Side-chain substitutions in a nanobody against a Helobdella robusta SH2 domain-containing protein

This site on the SH2 domain-containing protein of Helobdella robusta posed a mixed chemical problem: a binder had to cover aromatic and aliphatic side chains while accommodating a loop that carried both a positive and a negative charge. The binder was a nanobody (VHH). All structures and mutational effects were computed, and none was measured experimentally.

Target sequence: MLIRWYHGPITRQEAESRLRNEREGSYLIRNSESNRLDYSLSIKSSNGCVHLKIVTNHEGRFILGQCSQPFASVPKMIQYYTLNKLPIKGAEHMSLTFPVGY

Starting nanobody: DVQLVESGGGLVHPGGSLRLSCAASGRGFHKYTVGWFRQAPGKDREFVAAINLVLGITYYADSVQGRFTISRDNDKNSVYLQMNSLKPEDTAVYYCAAGTRSYSPDRAEYYDYWGRGTQVTVSS

Backbone model:
Amino acid sequence: MLIRWYHGPITRQEAESRLRNEREGSYLIRNSESNRLDYSLSIKSSNGCVHLKIVTNHEGRFILGQCSQPFASVPKMIQYYTLNKLPIKGAEHMSLTFPVGY
Amino acid sequence: DVQLVESGGGLVHPGGSLRLSCAASGRGFHKYTVGWFRQAPGKDREFVAAINLVLGITYYADSVQGRFTISRDNDKNSVYLQMNSLKPEDTAVYYCAAGTRSYSPDRAEYYDYWGRGTQVTVSS
């Protein structure tokens, strides 16, 4: 259920398709198109979908779109943002509310 | 650029437990999916369990679901397979593997680095 939010190496366009009919705050994790070792978060917002790369800093910690505090793991990042508002301009009212399964 | 060494195999009676370790050396281990595969005499190699070290997602073959638990130790670059309620059918050489193709963790061909294996024998 919740661990099914990872959709593998789907494209940004496919992620938008999977989120099109979902509620605001629906989200999924996918591989980044630019680098298959990296991950991206795709989120349904009121103005369409938002896509943020999950980057790793020099200490091996994870940062959402260069906007967030660093996290020890992606699951901890996701857990934090299920309880806290996203640090994204235009989406500060949202949390990661509804994981989208496939 | 990753080397894997399995340990923890041995002889155990049915119903017993063993914990296998996969110790990794090399850079970038934390970005891989690590899988356990096994091969019994006269049978094809089969998937047992895997963990995506970035996402923390675990995967299990149906035959071990509920009996085996895969976990990691971030400080030691190690992955563990806790095997409980062992059956004679679990007898095999167990291999640790690491790869970058996180979306198909049950496919051995998607793993780039392999250990040499550790024997597990479940027998009266």

Numbering ran sequentially along each chain, without an antibody scheme. Initially, Val54, Leu55 and Ile57 of the nanobody's CDR2 covered a hydrophobic patch comprising target Trp5, Tyr6, Ile29, Tyr39, Phe62 and Val74, and binder Asn52 hydrogen-bonded to target Tyr39. Lys31 of CDR1 formed a salt bridge with target Asp38, while CDR3 reached target Tyr6, Gly8, Pro9 and Leu37. Each mutant was made from, and compared with, the best design so far, termed the template.

1. V54F+L55M+Y59L was predicted to bind far more weakly. In the template, CDR2 Val54 lay against target Tyr39 and Phe62, Leu55 occupied the hydrophobic patch, and Tyr59 grazed target Tyr6. A bulkier phenylalanine or longer methionine may have fitted poorly, but the mutant could not be placed reliably and no single mutation could be blamed.

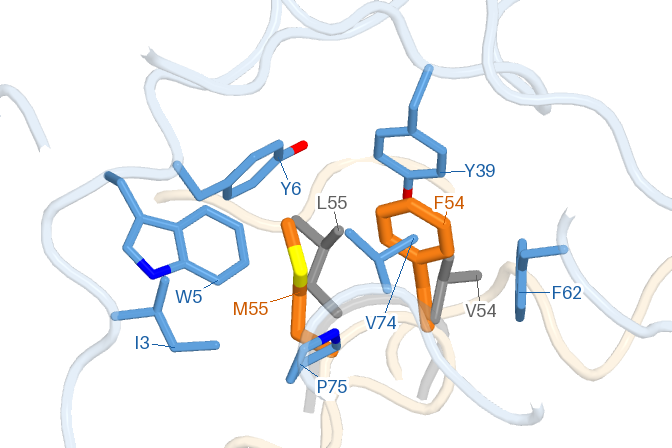
L55M and V54F are shown near target Trp5, Tyr39 and Phe62, with old side chains gray, new ones orange and target residues blue. Only one of the repeated predictions is pictured each time, with dashes for its possible hydrogen bonds; the text goes by what most predictions agree on, which may be fewer bonds.

2. Y32R+V54A+R101N was a poorer predicted binder. Neither Tyr32 in CDR1 nor Arg101 in CDR3 had held a steady contact, whereas Val54 had touched target Tyr39 and Phe62. Alanine offered those rings less surface, but the mutant's position was too uncertain to establish a cause.

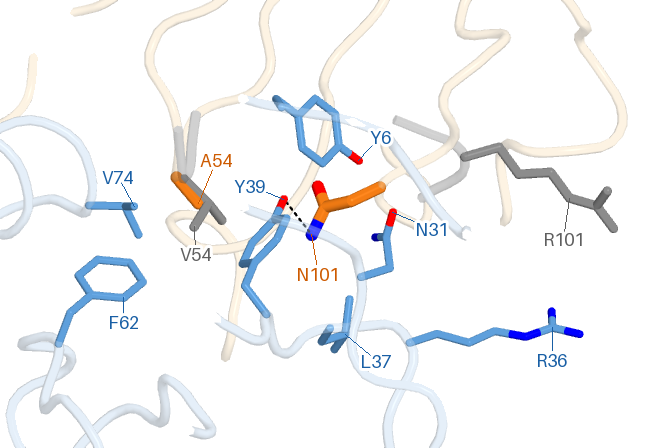
V54A and R101N are shown with target Arg36, Tyr39 and Phe62.

3. L55I+I57L+T100L was also predicted to bind more weakly. Binder Leu55 and Ile57 had shared target Trp5 and Tyr6, and Thr100 of CDR3 had rested on target Leu37. All the replacements were hydrophobic, suggesting that shape mattered as well as nonpolar character, although no dependable binding geometry emerged.

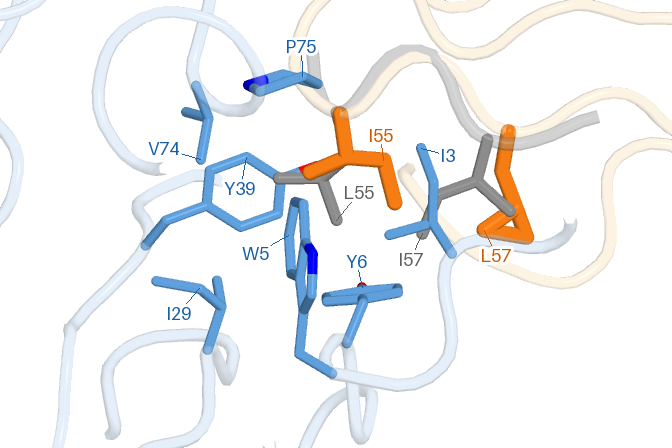
L55I and I57L appear beside target Trp5, Tyr6 and Val74.

4. G28N+V54A+Y103F gave a poorer predicted binder. Gly28 of CDR1 had lacked a steady partner, Val54 had met target Tyr39 and Phe62, and Tyr103 of CDR3 had covered target Gly8 and Pro9. Two contacting side chains were thus trimmed, but their new contacts could not be assigned.

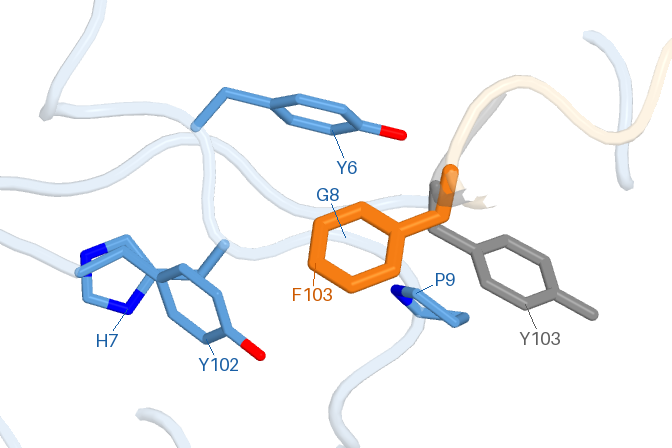
Y103F is shown near target Gly8 and Pro9.

5. L55E+G56Y+I57L was predicted to bind much more weakly, and the starting design remained the template. Glutamate put a charge where binder Leu55 had met the hydrophobic patch, and burying it would probably have been costly. Tyrosine also added bulk where Gly56 had skimmed target Pro75, and leucine altered the branching beside target Trp5 and Tyr6. The mutant's own placement was unresolved.

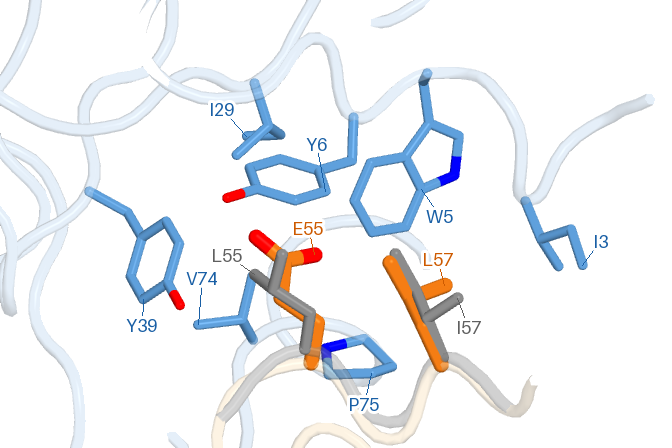
L55E and I57L are overlaid on the template's pose, near target Trp5, Tyr6 and Tyr39.

6. H30F+G56E+T100D was predicted to bind more tightly and became the template. Where His30 of CDR1 had made no lasting contact, Phe30 lay against target Thr56, Gly60 and Phe62. Binder Glu56 made fuller contact with target Pro75 than glycine had. Binder Asp100 kept the contact with target Leu37, which Lys31 now shared, and added a salt bridge to target Arg36. Both aromatic packing and charge pairing plausibly helped, but their contributions were not separated.

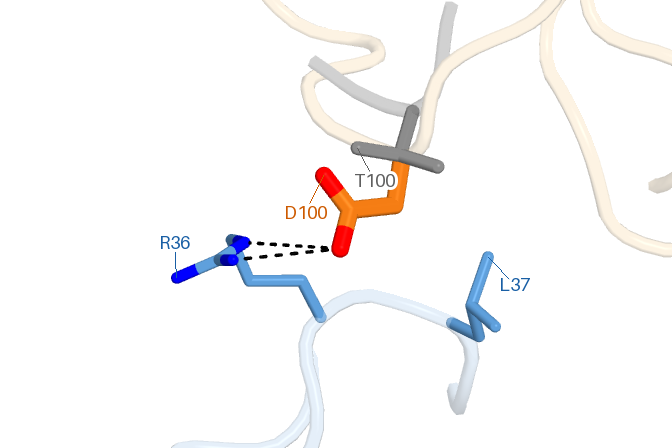
T100D is shown with target Arg36 and Leu37.

7. With L55V alone, the nanobody was predicted to bind more weakly. Valine still touched target Trp5, Tyr6, Tyr39 and Val74, and binder Val54 gained a backbone hydrogen bond with target Val74, but the salt bridge from binder Lys31 to target Asp38 disappeared. The shorter, beta-branched side chain may have reached the patch only by shifting the nanobody.

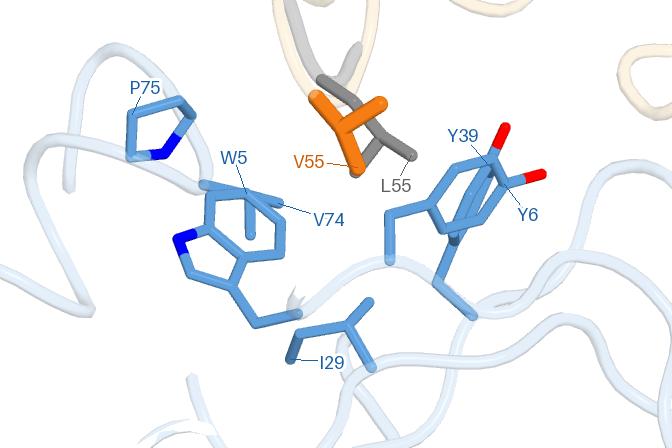
L55V appears among target Trp5, Tyr6, Tyr39 and Val74.

8. R101N yielded a poorer predicted binder. In this template, binder Arg101 had lain against target Arg36 despite their like charges, whereas Asn101 found no steady partner. In this setting, the lost packing apparently outweighed any relief from repulsion.

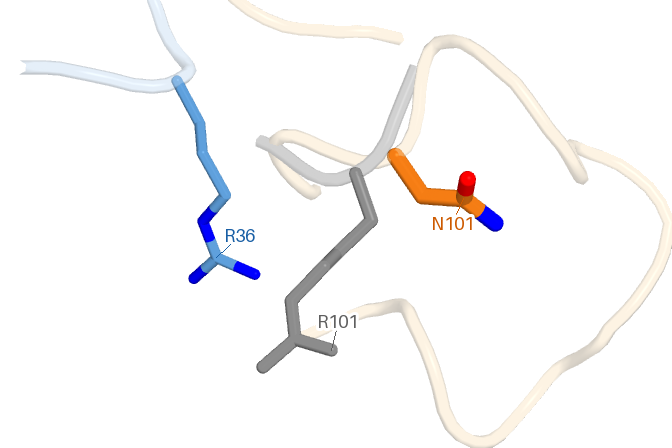
R101N is shown beside target Arg36.

9. E56G+R101N+Y103F was a far poorer predicted binder. Gly56 gave up the contact with target Pro75, and Asn101 only brushed target Arg36. Binder Phe103 reached target His7, Gly8 and Tyr102 in addition to Pro9, so a wider set of contacts there did not rescue the combination.

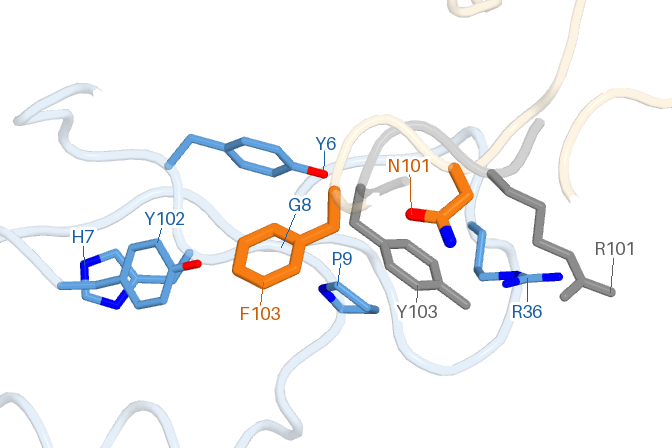
Y103F and R101N are shown with target His7, Pro9, Arg36 and Tyr102.

10. N52T+L55Y+E56S was predicted to bind far more weakly. It replaced the CDR2 residues that had hydrogen-bonded to target Tyr39, filled the hydrophobic patch and touched target Pro75, respectively. Tyrosine may have been a poor match for the space that leucine occupied, but no trustworthy model of the complex was obtained.

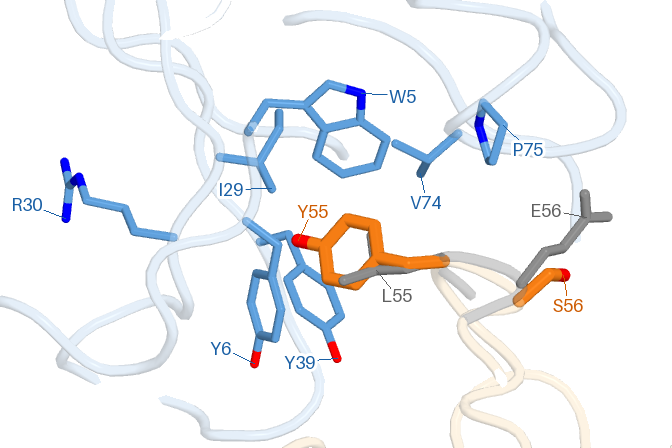
L55Y and E56S are superimposed on the template's pose, near target Trp5, Tyr39 and Pro75.

11. N52R+V54A+R101N was a better predicted binder and was carried forward. Arg52 lay against target Tyr6, replacing asparagine's hydrogen bond to target Tyr39. Ala54 retained target Tyr39 and Phe62 and formed a backbone-to-backbone hydrogen bond with target Val74. Asn101 removed the like-charge pairing and hydrogen-bonded through its backbone to target Asn31 and the Arg36 backbone. It also bonded to the target's Leu37 backbone and to Tyr39, against which it rested.

Elsewhere, binder Glu56 exchanged target Pro75 for a hydrogen bond to Ser73. Binder Ser102 and Tyr103 engaged target Arg36, while Tyr103 left target Pro9 and Asp100 left target Leu37. Because R101N alone had been unfavorable, its new network probably depended on one or both CDR2 mutations reseating the nanobody.

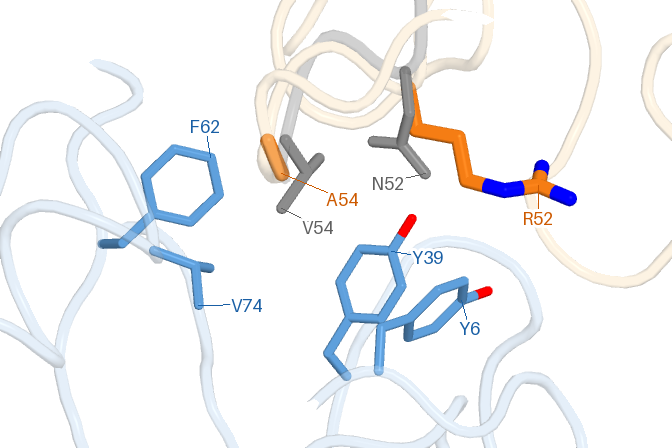
V54A and N52R appear with target Tyr6, Tyr39, Phe62 and Val74.

12. The single mutant N101L was predicted to bind much more weakly. Leucine resembled asparagine in size but lacked its hydrogen-bonding amide, at a position surrounded by target Asn31, Arg36, Leu37 and Tyr39. Although the mutant had no reliable orientation, the result suggested that this template relied on polar contacts there.

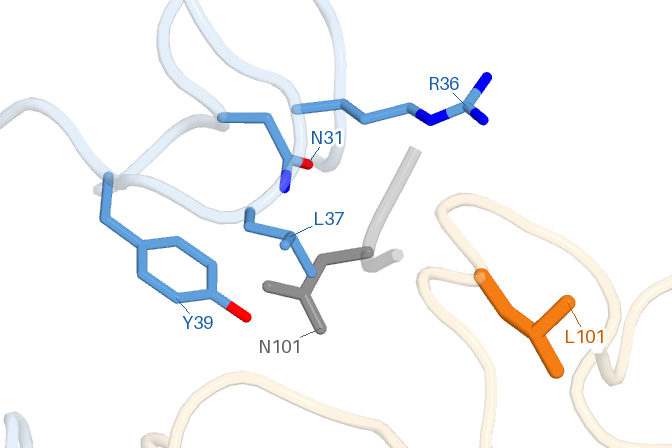
N101L is shown among target Asn31, Arg36, Leu37 and Tyr39.

13. A54S+G99W+S102H produced a far poorer predicted binder. Serine added a hydroxyl where Ala54 had faced target Tyr39 and Phe62. In CDR3, rings replaced Gly99 and Ser102, which had bordered target Leu37 and Arg36. Buried polarity and crowding were both plausible, but the complex was too uncertain to distinguish them.

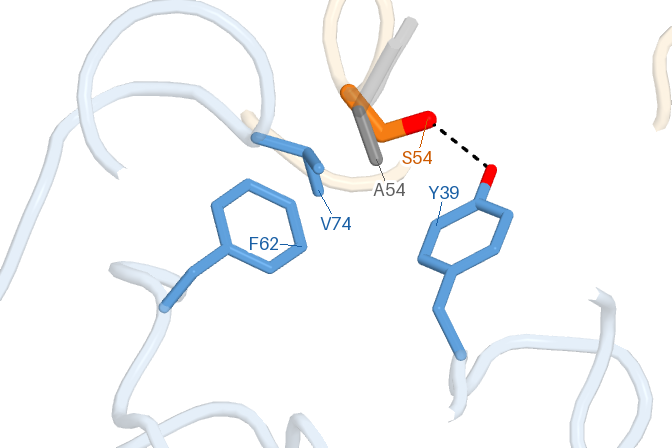
A54S appears beside target Tyr39, Phe62 and Val74.

14. R52A+I57T+S102N was predicted to bind far more weakly. Binder Arg52 and Ile57 had both covered target Tyr6, with Ile57 also reaching target Ile3, and Ser102 had touched target Arg36. The smaller CDR2 side chains may have left Tyr6 exposed, though the new contacts could not be established.

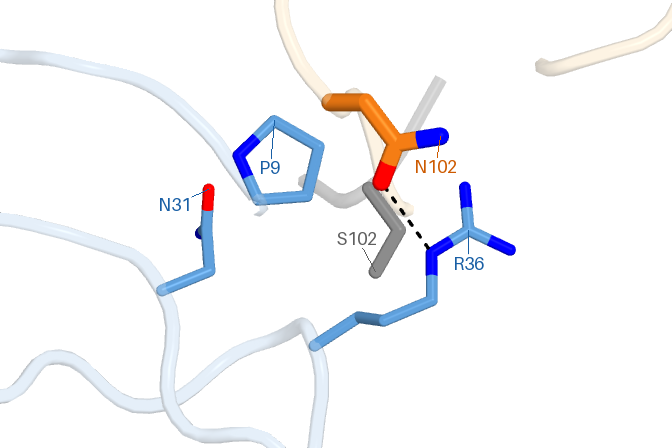
S102N is shown with target Pro9, Asn31 and Arg36.

15. Y32R was predicted to bind more tightly and was retained. Arginine touched target Leu37 just as tyrosine had, so its own contacts did not explain the gain. Nearby, binder Phe30 regained target Thr56 and Gly60, and Lys31 hydrogen-bonded to target Thr56, while Ser102 and Tyr103 lost their interactions with target Arg36. The benefit may therefore have come from a better-seated CDR1. Mutant 2 had carried the same mutation in a different background without a net gain.

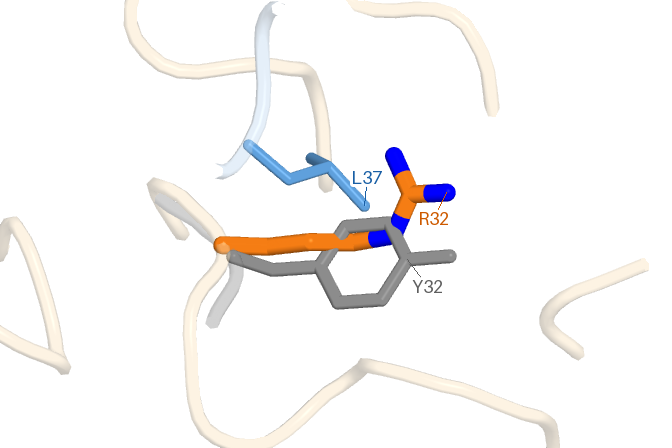
Y32R is shown next to target Leu37.

16. F30L+R52Y+E56S was a much poorer predicted binder and was discarded. It removed the binder's ring from target Thr56, Gly60 and Phe62, replaced the arginine on target Tyr6, and shortened the side chain at target Ser73. Without a credible placement, the loss could not be apportioned.

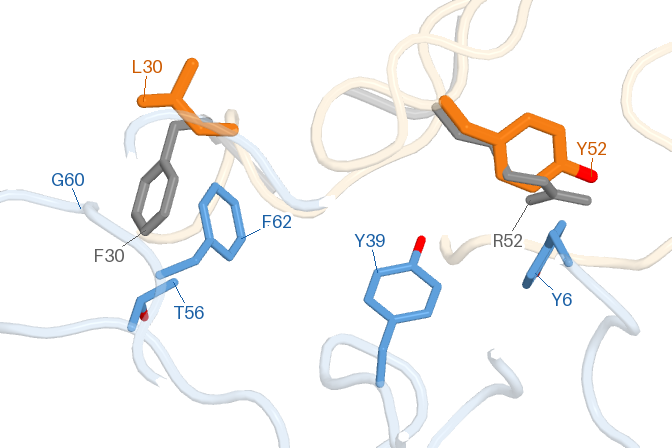
F30L and R52Y appear with target Tyr6, Thr56, Gly60 and Phe62.

The best design overall was mutant 15, which carried H30F+Y32R+N52R+V54A+G56E+T100D+R101N. It was predicted to bind far more tightly than the starting nanobody, and its interface was modelled with moderate confidence.

Final nanobody: DVQLVESGGGLVHPGGSLRLSCAASGRGFFKRTVGWFRQAPGKDREFVAAIRLALEITYYADSVQGRFTISRDNDKNSVYLQMNSLKPEDTAVYYCAAGDNSYSPDRAEYYDYWGRGTQVTVSS

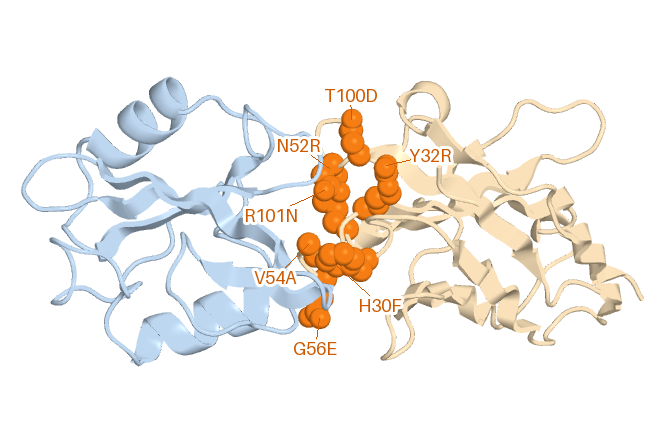
The final complex is shown with the target pale blue, the binder pale orange and side chains that differ from the start as orange spheres.

On the target's hydrophobic patch, the predictions favored a closely fitted CDR2: Leu55 against Trp5, Tyr6, Tyr39 and Val74, a small nonpolar residue at binder position 54, and Arg52 and Ile57 over target Tyr6. In CDR1 they favored an aromatic Phe30 beside target Phe62 and arginine at position 32. The charged target loop was matched by binder Lys31 opposite Asp38 and binder Asp100 opposite Arg36, while Asn101 supplied hydrogen bonds when accompanied by Arg52 and Ala54. Binder Glu56 and framework Lys76 added hydrogen bonds to target Ser73 and the Ala72 backbone, respectively. The predictions disfavored every mutant that replaced Leu55, the exchange of Asn101 for leucine, and combinations that put bulky rings at binder positions 54, 56 or 99. Only positions 32, 55 and 101 were tested singly, so the other preferences applied to groups of mutations or rested on modelled contacts.